Designing a nanobody against a Citrobacter rodentium prophage protein

A tyrosine stands out from one helix of the target, a prophage protein from Citrobacter rodentium. Farther along that helix come histidines and an aspartate, and the start of the chain completes the site. The binder is a 121-residue nanobody, numbered sequentially rather than by an antibody scheme. All structures and changes in binding described here come from computer predictions, with nothing measured in the lab.

Target sequence: MITPKEAEKRTREIVAEYISVCGCENPNHIRQVLIKLISMASHAIVATNGLDQAIYALHATSDHLRKLPPLYELEITEEGHVRIIGVSRH

Starting nanobody: QVQLQESGGGLVQAGGSLRLSCAASGRSISDFAMGWYRQAPGKERELVATIFPSGDLLYADSVRGRFTIARDNAKNTVYLQMNSLNPEDTAVYYCNADDGGFGDEWGTNYWGQGTQVTVSS

Here is the predicted structure of the unmutated complex.
Amino acid sequence: MITPKEAEKRTREIVAEYISVCGCENPNHIRQVLIKLISMASHAIVATNGLDQAIYALHATSDHLRKLPPLYELEITEEGHVRIIGVSRH
Amino acid sequence: QVQLQESGGGLVQAGGSLRLSCAASGRSISDFAMGWYRQAPGKERELVATIFPSGDLLYADSVRGRFTIARDNAKNTVYLQMNSLNPEDTAVYYCNADDGGFGDEWGTNYWGQGTQVTVSS
Repeated sequence: MITPKEAEKRTREIVAEYISVCGCENPNHIRQVLIKLISMASHAIVATNGLDQAIYALHATSDHLRKLPPLYELEITEEGHVRIIGVSRH
Repeated sequence: QVQLQESGGGLVQAGGSLRLSCAASGRSISDFAMGWYRQAPGKERELVATIFPSGDLLYADSVRGRFTIARDNAKNTVYLQMNSLNPEDTAVYYCNADDGGFGDEWGTNYWGQGTQVTVSS
């Protein structure tokens, strides 16, 4: 099984790539496509662990988010699209 | 690392109330999602209630409005107030401390030994 650090690194890369292929033109487009990602990941937890565990995971994630510094910065490409890039945490 | 000890279980008549306590030692409960689970004979352990570090609350539908989870960080203790009890609430109740898994290690769940709650009709 991969480590938490490896999972976090891989997930950061997946999220950034997903946004890049979506052709986002503003930050609201990023929010919209990421709501789809959150929804689909949550449904995967429902399928594997049940509805109660999916809801628990969303509550736990929301709670933890209040304590985190920003993990990403906004970048505007030469074509005028918006995407995210990771920032160093430690 | 974290030791959890439940108390307050017992026999109570339908419609009655009980208050469970879970005293924690070793680490502060302020860093954990603290919760109560229950297991009736022949059934799987199920979530009853959780209080997250922010104070956000989550209840099972079967207990919403009847049970209240609360914590006292100064006493390192979490409580479950159970009102309007019915025979279906009969179970062993377990305290849980959930370390989350948002850090550099996968999360760890700590469990108490359980306290029996029996509701007679």

At the start, the binder's CDR2 loop lies along the helix, with T50, F52 and L58 against the target's Y56, and S54 and D56 hydrogen bonded to its D63 and H59, respectively. In CDR3, D98 bonds to the target's Y56, F102 rests near its H64, and W106 covers its N-terminus. Each variant adds swaps to the running best, initially this design, and is compared with it.

1. What does L57A+W106Y do? Prediction: Binding is weaker. Tyrosine at binder position 106 keeps the contacts with the target's M1, I2, T3 and P4 but no longer reaches A7, while A57 gives up a faint touch on H59. The smaller side chains may cover too little surface, despite a new salt bridge from the binder's D31 to the target's K67.

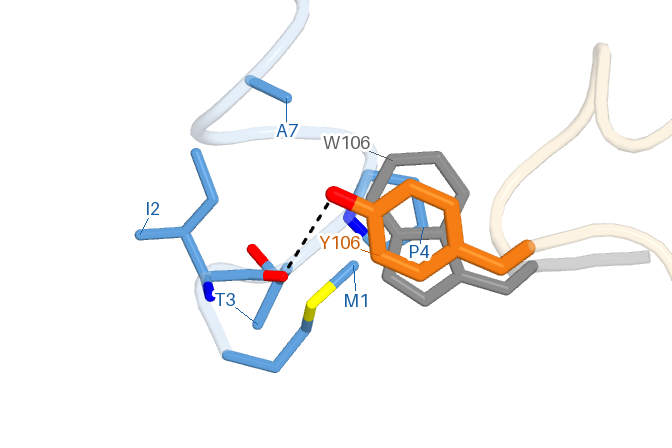
W106Y beside the target's M1, I2, T3, P4 and A7, with the old side chain gray, the new one orange and target residues blue. Here and below, any dashes link polar atoms that lie close in one sampled model; the text follows the consensus of the predictions, so the two can differ.

2. How does S54K+W106F fare? Prediction: It is far less likely to bind. Lysine replaces a serine bonded to the target's D63, and phenylalanine shrinks the ring covering the N-terminus. The model cannot place this variant reliably, so its new contacts are unknown.

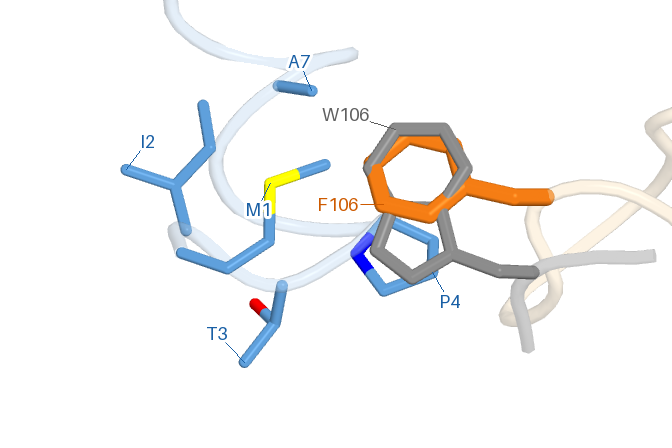
W106F with the target's M1, I2, T3, P4 and A7.

3. What comes of P53V+D98N? Prediction: The pair is unfavorable, and its placement on the target is uncertain. The binder's P53 only grazes the target's D63 and K67 but may shape CDR2. Asparagine removes the charge from D98, which could weaken its hydrogen bond to the target's Y56.

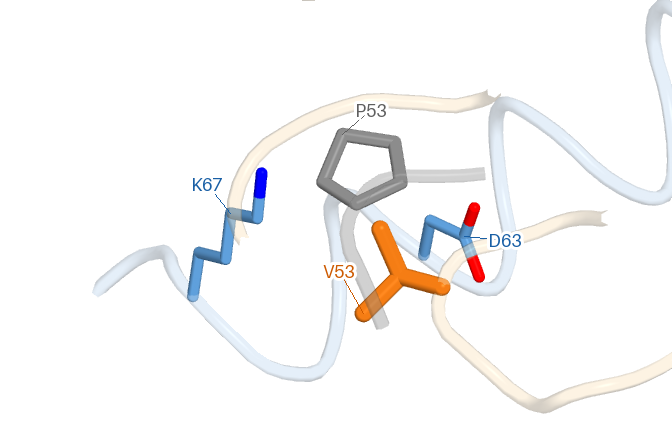
P53V near the target's D63 and K67.

4. What happens with T50M+D98F? Prediction: A large loss follows, with no dependable model of the complex. Both original residues meet the target's Y56. Bulkier replacements might crowd that ring, and phenylalanine cannot accept its hydrogen bond.

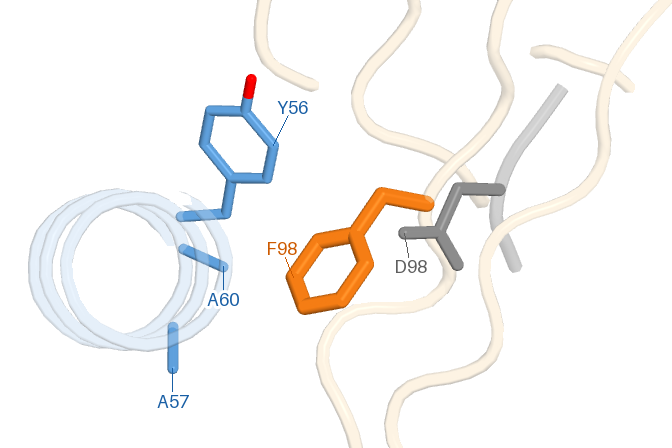
D98F beside the target's Y56, A57 and A60.

5. What does D56S do on its own? Prediction: Binding is stronger. The binder's aspartate bonds to the target's H59, whereas the serine bonds to D63, and the binder's S54 gives up one of its bonds to that residue. Replacing a negative charge near D63 with a hydrogen bond donor plausibly explains the gain. This variant becomes the running best.

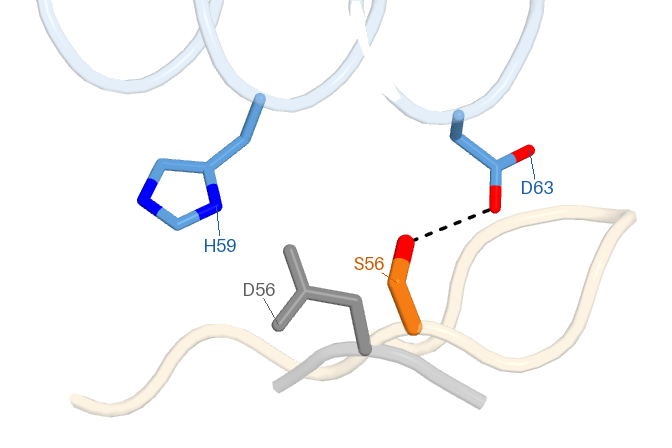
D56S with the target's H59 and D63.

6. How does S54N+D104Y compare? Prediction: Binding is much weaker. The binder's N54 still bonds to the target's D63 but leaves R66, and S56 loses its bond to D63. Position 104 merely brushes the target's P4 either way. Disturbed bonding around D63 may contribute, though the swaps cannot be separated.

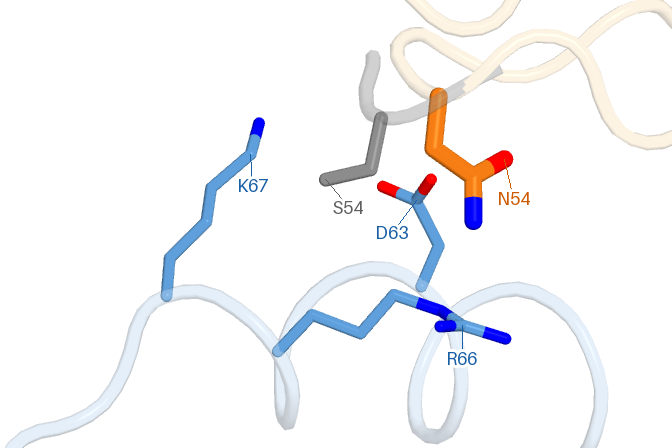
S54N among the target's D63, R66 and K67.

7. What is the effect of F52L+L58I? Prediction: The variant is much less likely to bind. Leucine at binder position 52 keeps the target's H59, A60 and D63 but loses Y56, while I58 retains its predecessor's partners. The bond to D63 shifts from the binder's S56 to S54, and its Y37 gains one to the target's Q53. These new bonds seem a poor exchange for an aromatic ring against the helix.

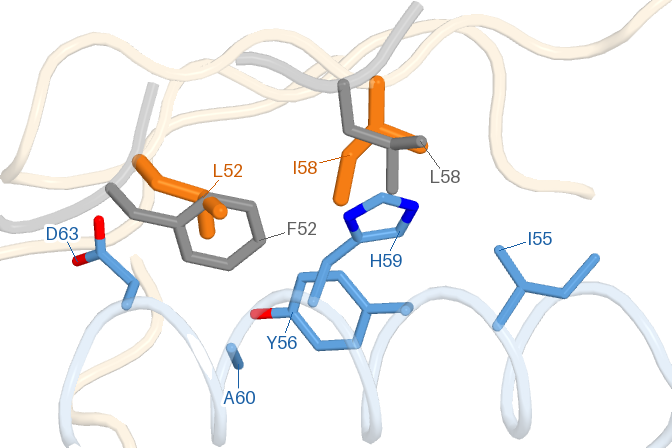
F52L+L58I against the target's I55, Y56, H59, A60 and D63.

8. Where does S54D+F102I lead? Prediction: It is strongly unfavorable, and the model settles on no reliable arrangement. An aspartate at binder position 54 could repel the target's D63, and isoleucine lacks the flat ring that F102 lays on A60, T61 and H64.

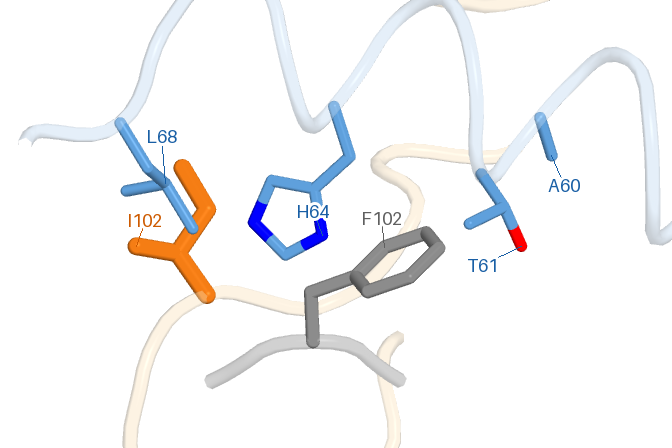
F102I near the target's A60, T61, H64 and L68.

9. What about L57A+F102L? Prediction: The result is a loss. The binder's L102 reaches the target's H64 but not A60 or T61, suggesting that leucine fills this patch poorly. A57 again has no lasting contact, and the binder's S54 takes over the bond to D63 from S56.

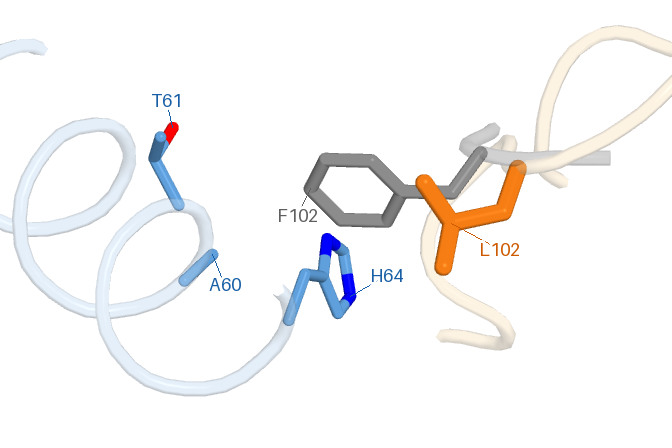
F102L with the target's A60, T61 and H64.

10. How does F52V+E105F turn out? Prediction: Binding is far weaker, and the modelled position is too uncertain to read. Valine is probably too short to span the target's helix from Y56 to D63 as F52 does. The binder's E105 hardly meets the target, and the effect of replacing it is unclear.

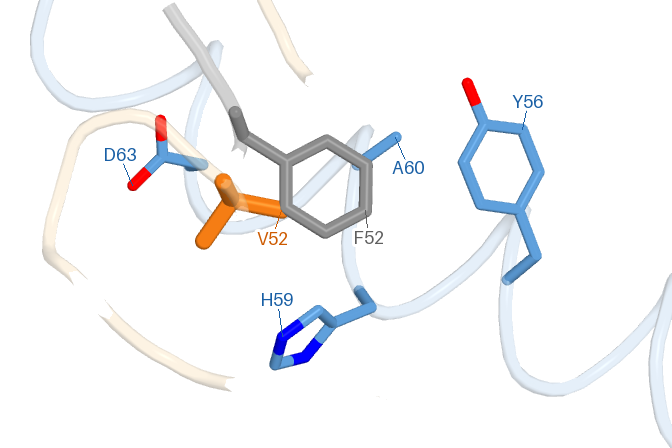
F52V beside the target's Y56, H59, A60 and D63.

11. What does S56V do on its own? Prediction: The swap is unfavorable. Valine has no hydroxyl to offer the target's D63 and only skims H59. The binder's S54 picks up a bond to D63, but F52 loses contact with it. Together with D56S, this points to a small, neutral hydrogen bond donor at binder position 56.

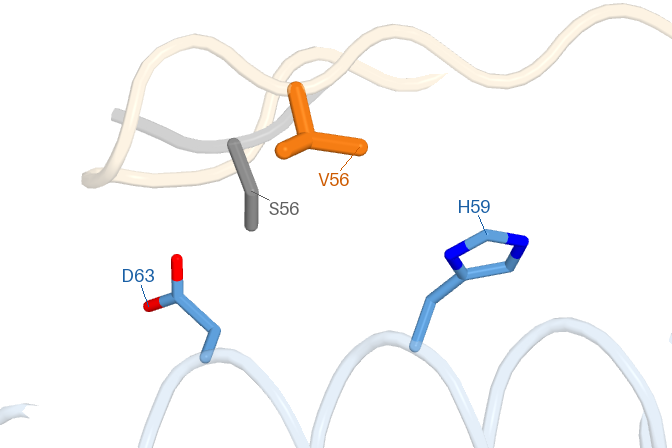
S56V near the target's H59 and D63.

12. What follows from A33V+L58D? Prediction: The variant is less likely to bind. V33, in CDR1, now presses on the target's Y56, but the binder's D58 and F52 both lose that ring. The binder's S56 turns from D63 to H59, S54 bonds to D63, and D104 meets the target's K5. Putting a charge where leucine covered an aromatic surface is a plausible cost.

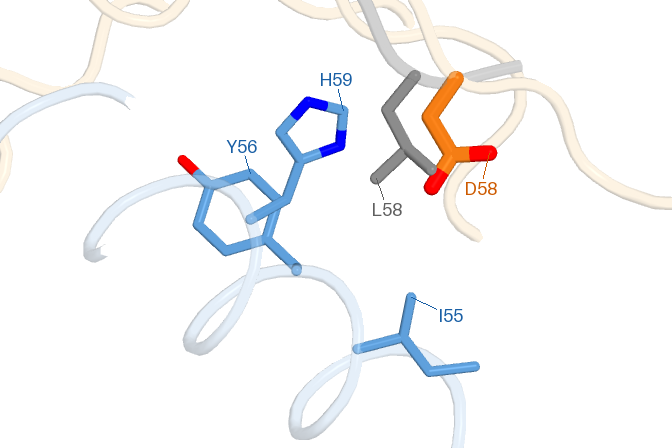
L58D with the target's I55, Y56 and H59.

13. How does S54Y+E105S fare? Prediction: The pair brings a gain. The binder's Y54 keeps the backbone hydrogen bond to the target's D63 and lies against D63, R66 and K67, while G55 adds its own backbone bond to D63. S105, like the glutamate, only brushes the target's P4. A ring resting along the long arginine and lysine side chains is an appealing explanation, though removing a charge may also matter. Both swaps join the running best.

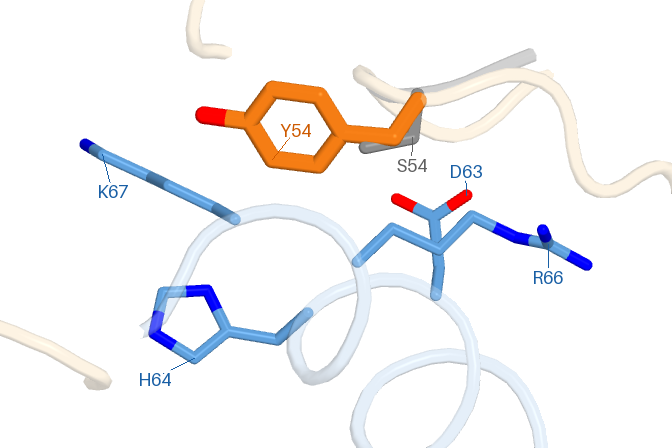
S54Y among the target's D63, H64, R66 and K67.

14. What happens with G55P+D98N? Prediction: Binding is much weaker. Proline has no backbone NH, so the bond from binder position 55 to the target's D63 disappears, and S56 no longer nestles against that aspartate. N98 also loses the bond to the target's Y56. Either missing bond could be costly.

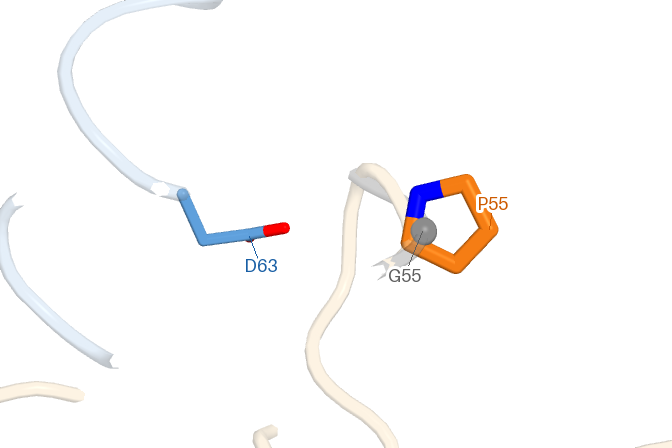
G55P beside the target's D63.

15. What comes of F52W+D99T? Prediction: The variant is more likely to bind. The binder's W52 meets the same target residues as phenylalanine, Y56, H59, A60 and D63, and L58 regains contact with I55. Position 99 has no steady partner before or after. The broader ring may cover the helix more fully, although neither swap is tested alone. Both enter the running best.

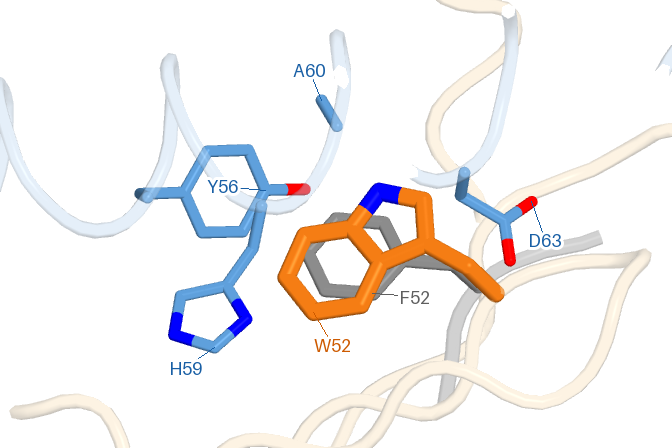
F52W against the target's Y56, H59, A60 and D63.

16. What is the effect of W52M+S105I? Prediction: The loss is large. Methionine touches the same target residues as tryptophan, and I105 stays at the fringe of the target's P4, so the contacts do not explain it. A flexible chain may simply fit less snugly than a ring, which would agree with the leucine and valine variants at binder position 52.

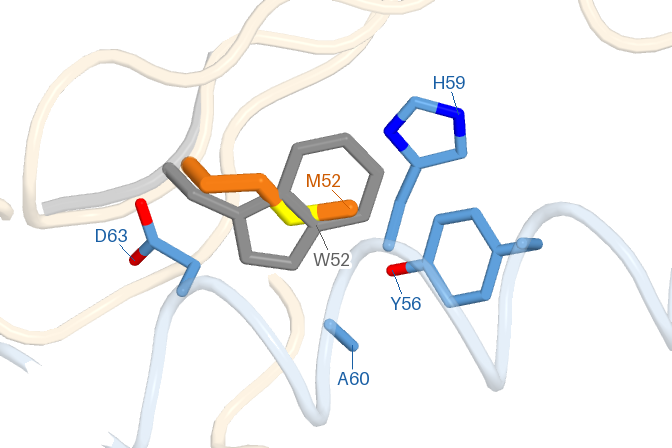
W52M with the target's Y56, H59, A60 and D63.

17. How does T50Q+S105G compare? Prediction: It is far less likely to bind, and no trustworthy complex emerges. Glutamine, like methionine earlier, may be too long for the space the binder's T50 occupies beside the target's Y56. Glycine could also loosen CDR3.

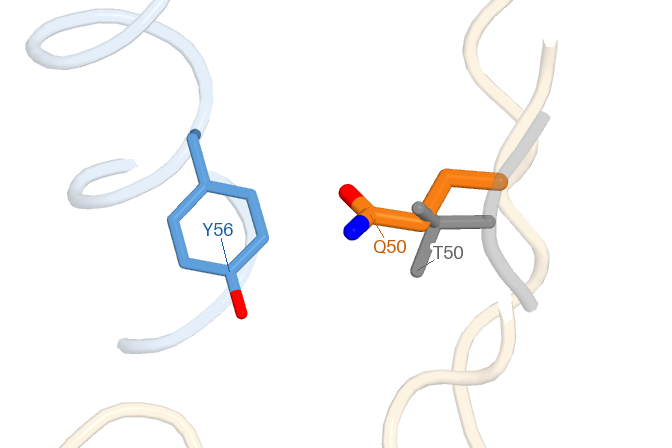
T50Q beside the target's Y56.

The best design overall is variant 15, carrying F52W+S54Y+D56S+D99T+E105S. Its predicted binding is far stronger than that of the start, and its interface is modelled with confidence.

Final nanobody: QVQLQESGGGLVQAGGSLRLSCAASGRSISDFAMGWYRQAPGKERELVATIWPYGSLLYADSVRGRFTIARDNAKNTVYLQMNSLNPEDTAVYYCNADTGGFGDSWGTNYWGQGTQVTVSS

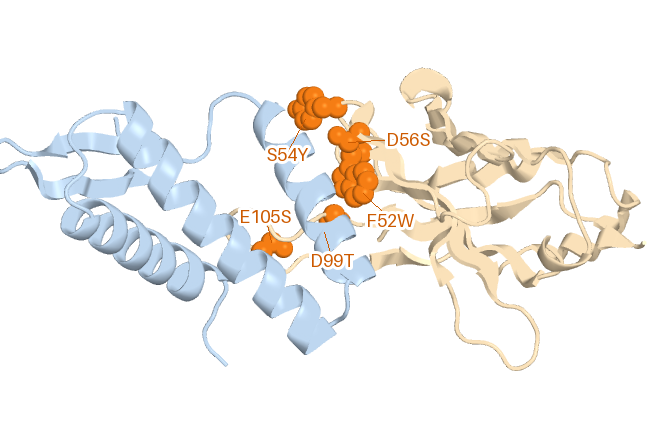
The whole final complex, with the target pale blue, the binder pale orange and side chains that differ from the start as orange spheres.

What does this target want from a binder? The predictions favor aromatic rings along its helix and hydrogen bond donors around its D63. In CDR2, that means tryptophan at 52 spanning the target's Y56 to D63, and tyrosine at 54 against its R66 and K67. The backbone of binder residues 54 to 56 bonds to D63, as does the serine hydroxyl at 56, the one improvement traced to a single swap.

Around the target's Y56, the models favor a compact threonine at binder position 50, a hydrophobic leucine at 58 and an aspartate at 98 to accept the hydrogen bond. CDR3 completes the interface with phenylalanine at 102 on the target's A60, T61 and H64, and tryptophan at 106 over its N-terminus.

The predictions argue against aspartate or valine at binder position 56. More tentatively, since these swaps come in pairs, they discourage nonaromatic residues at 52 or 102, smaller rings at 106, longer side chains at 50, lysine, asparagine or aspartate at 54, proline at 55, aspartate at 58, and giving up the aspartate at 98.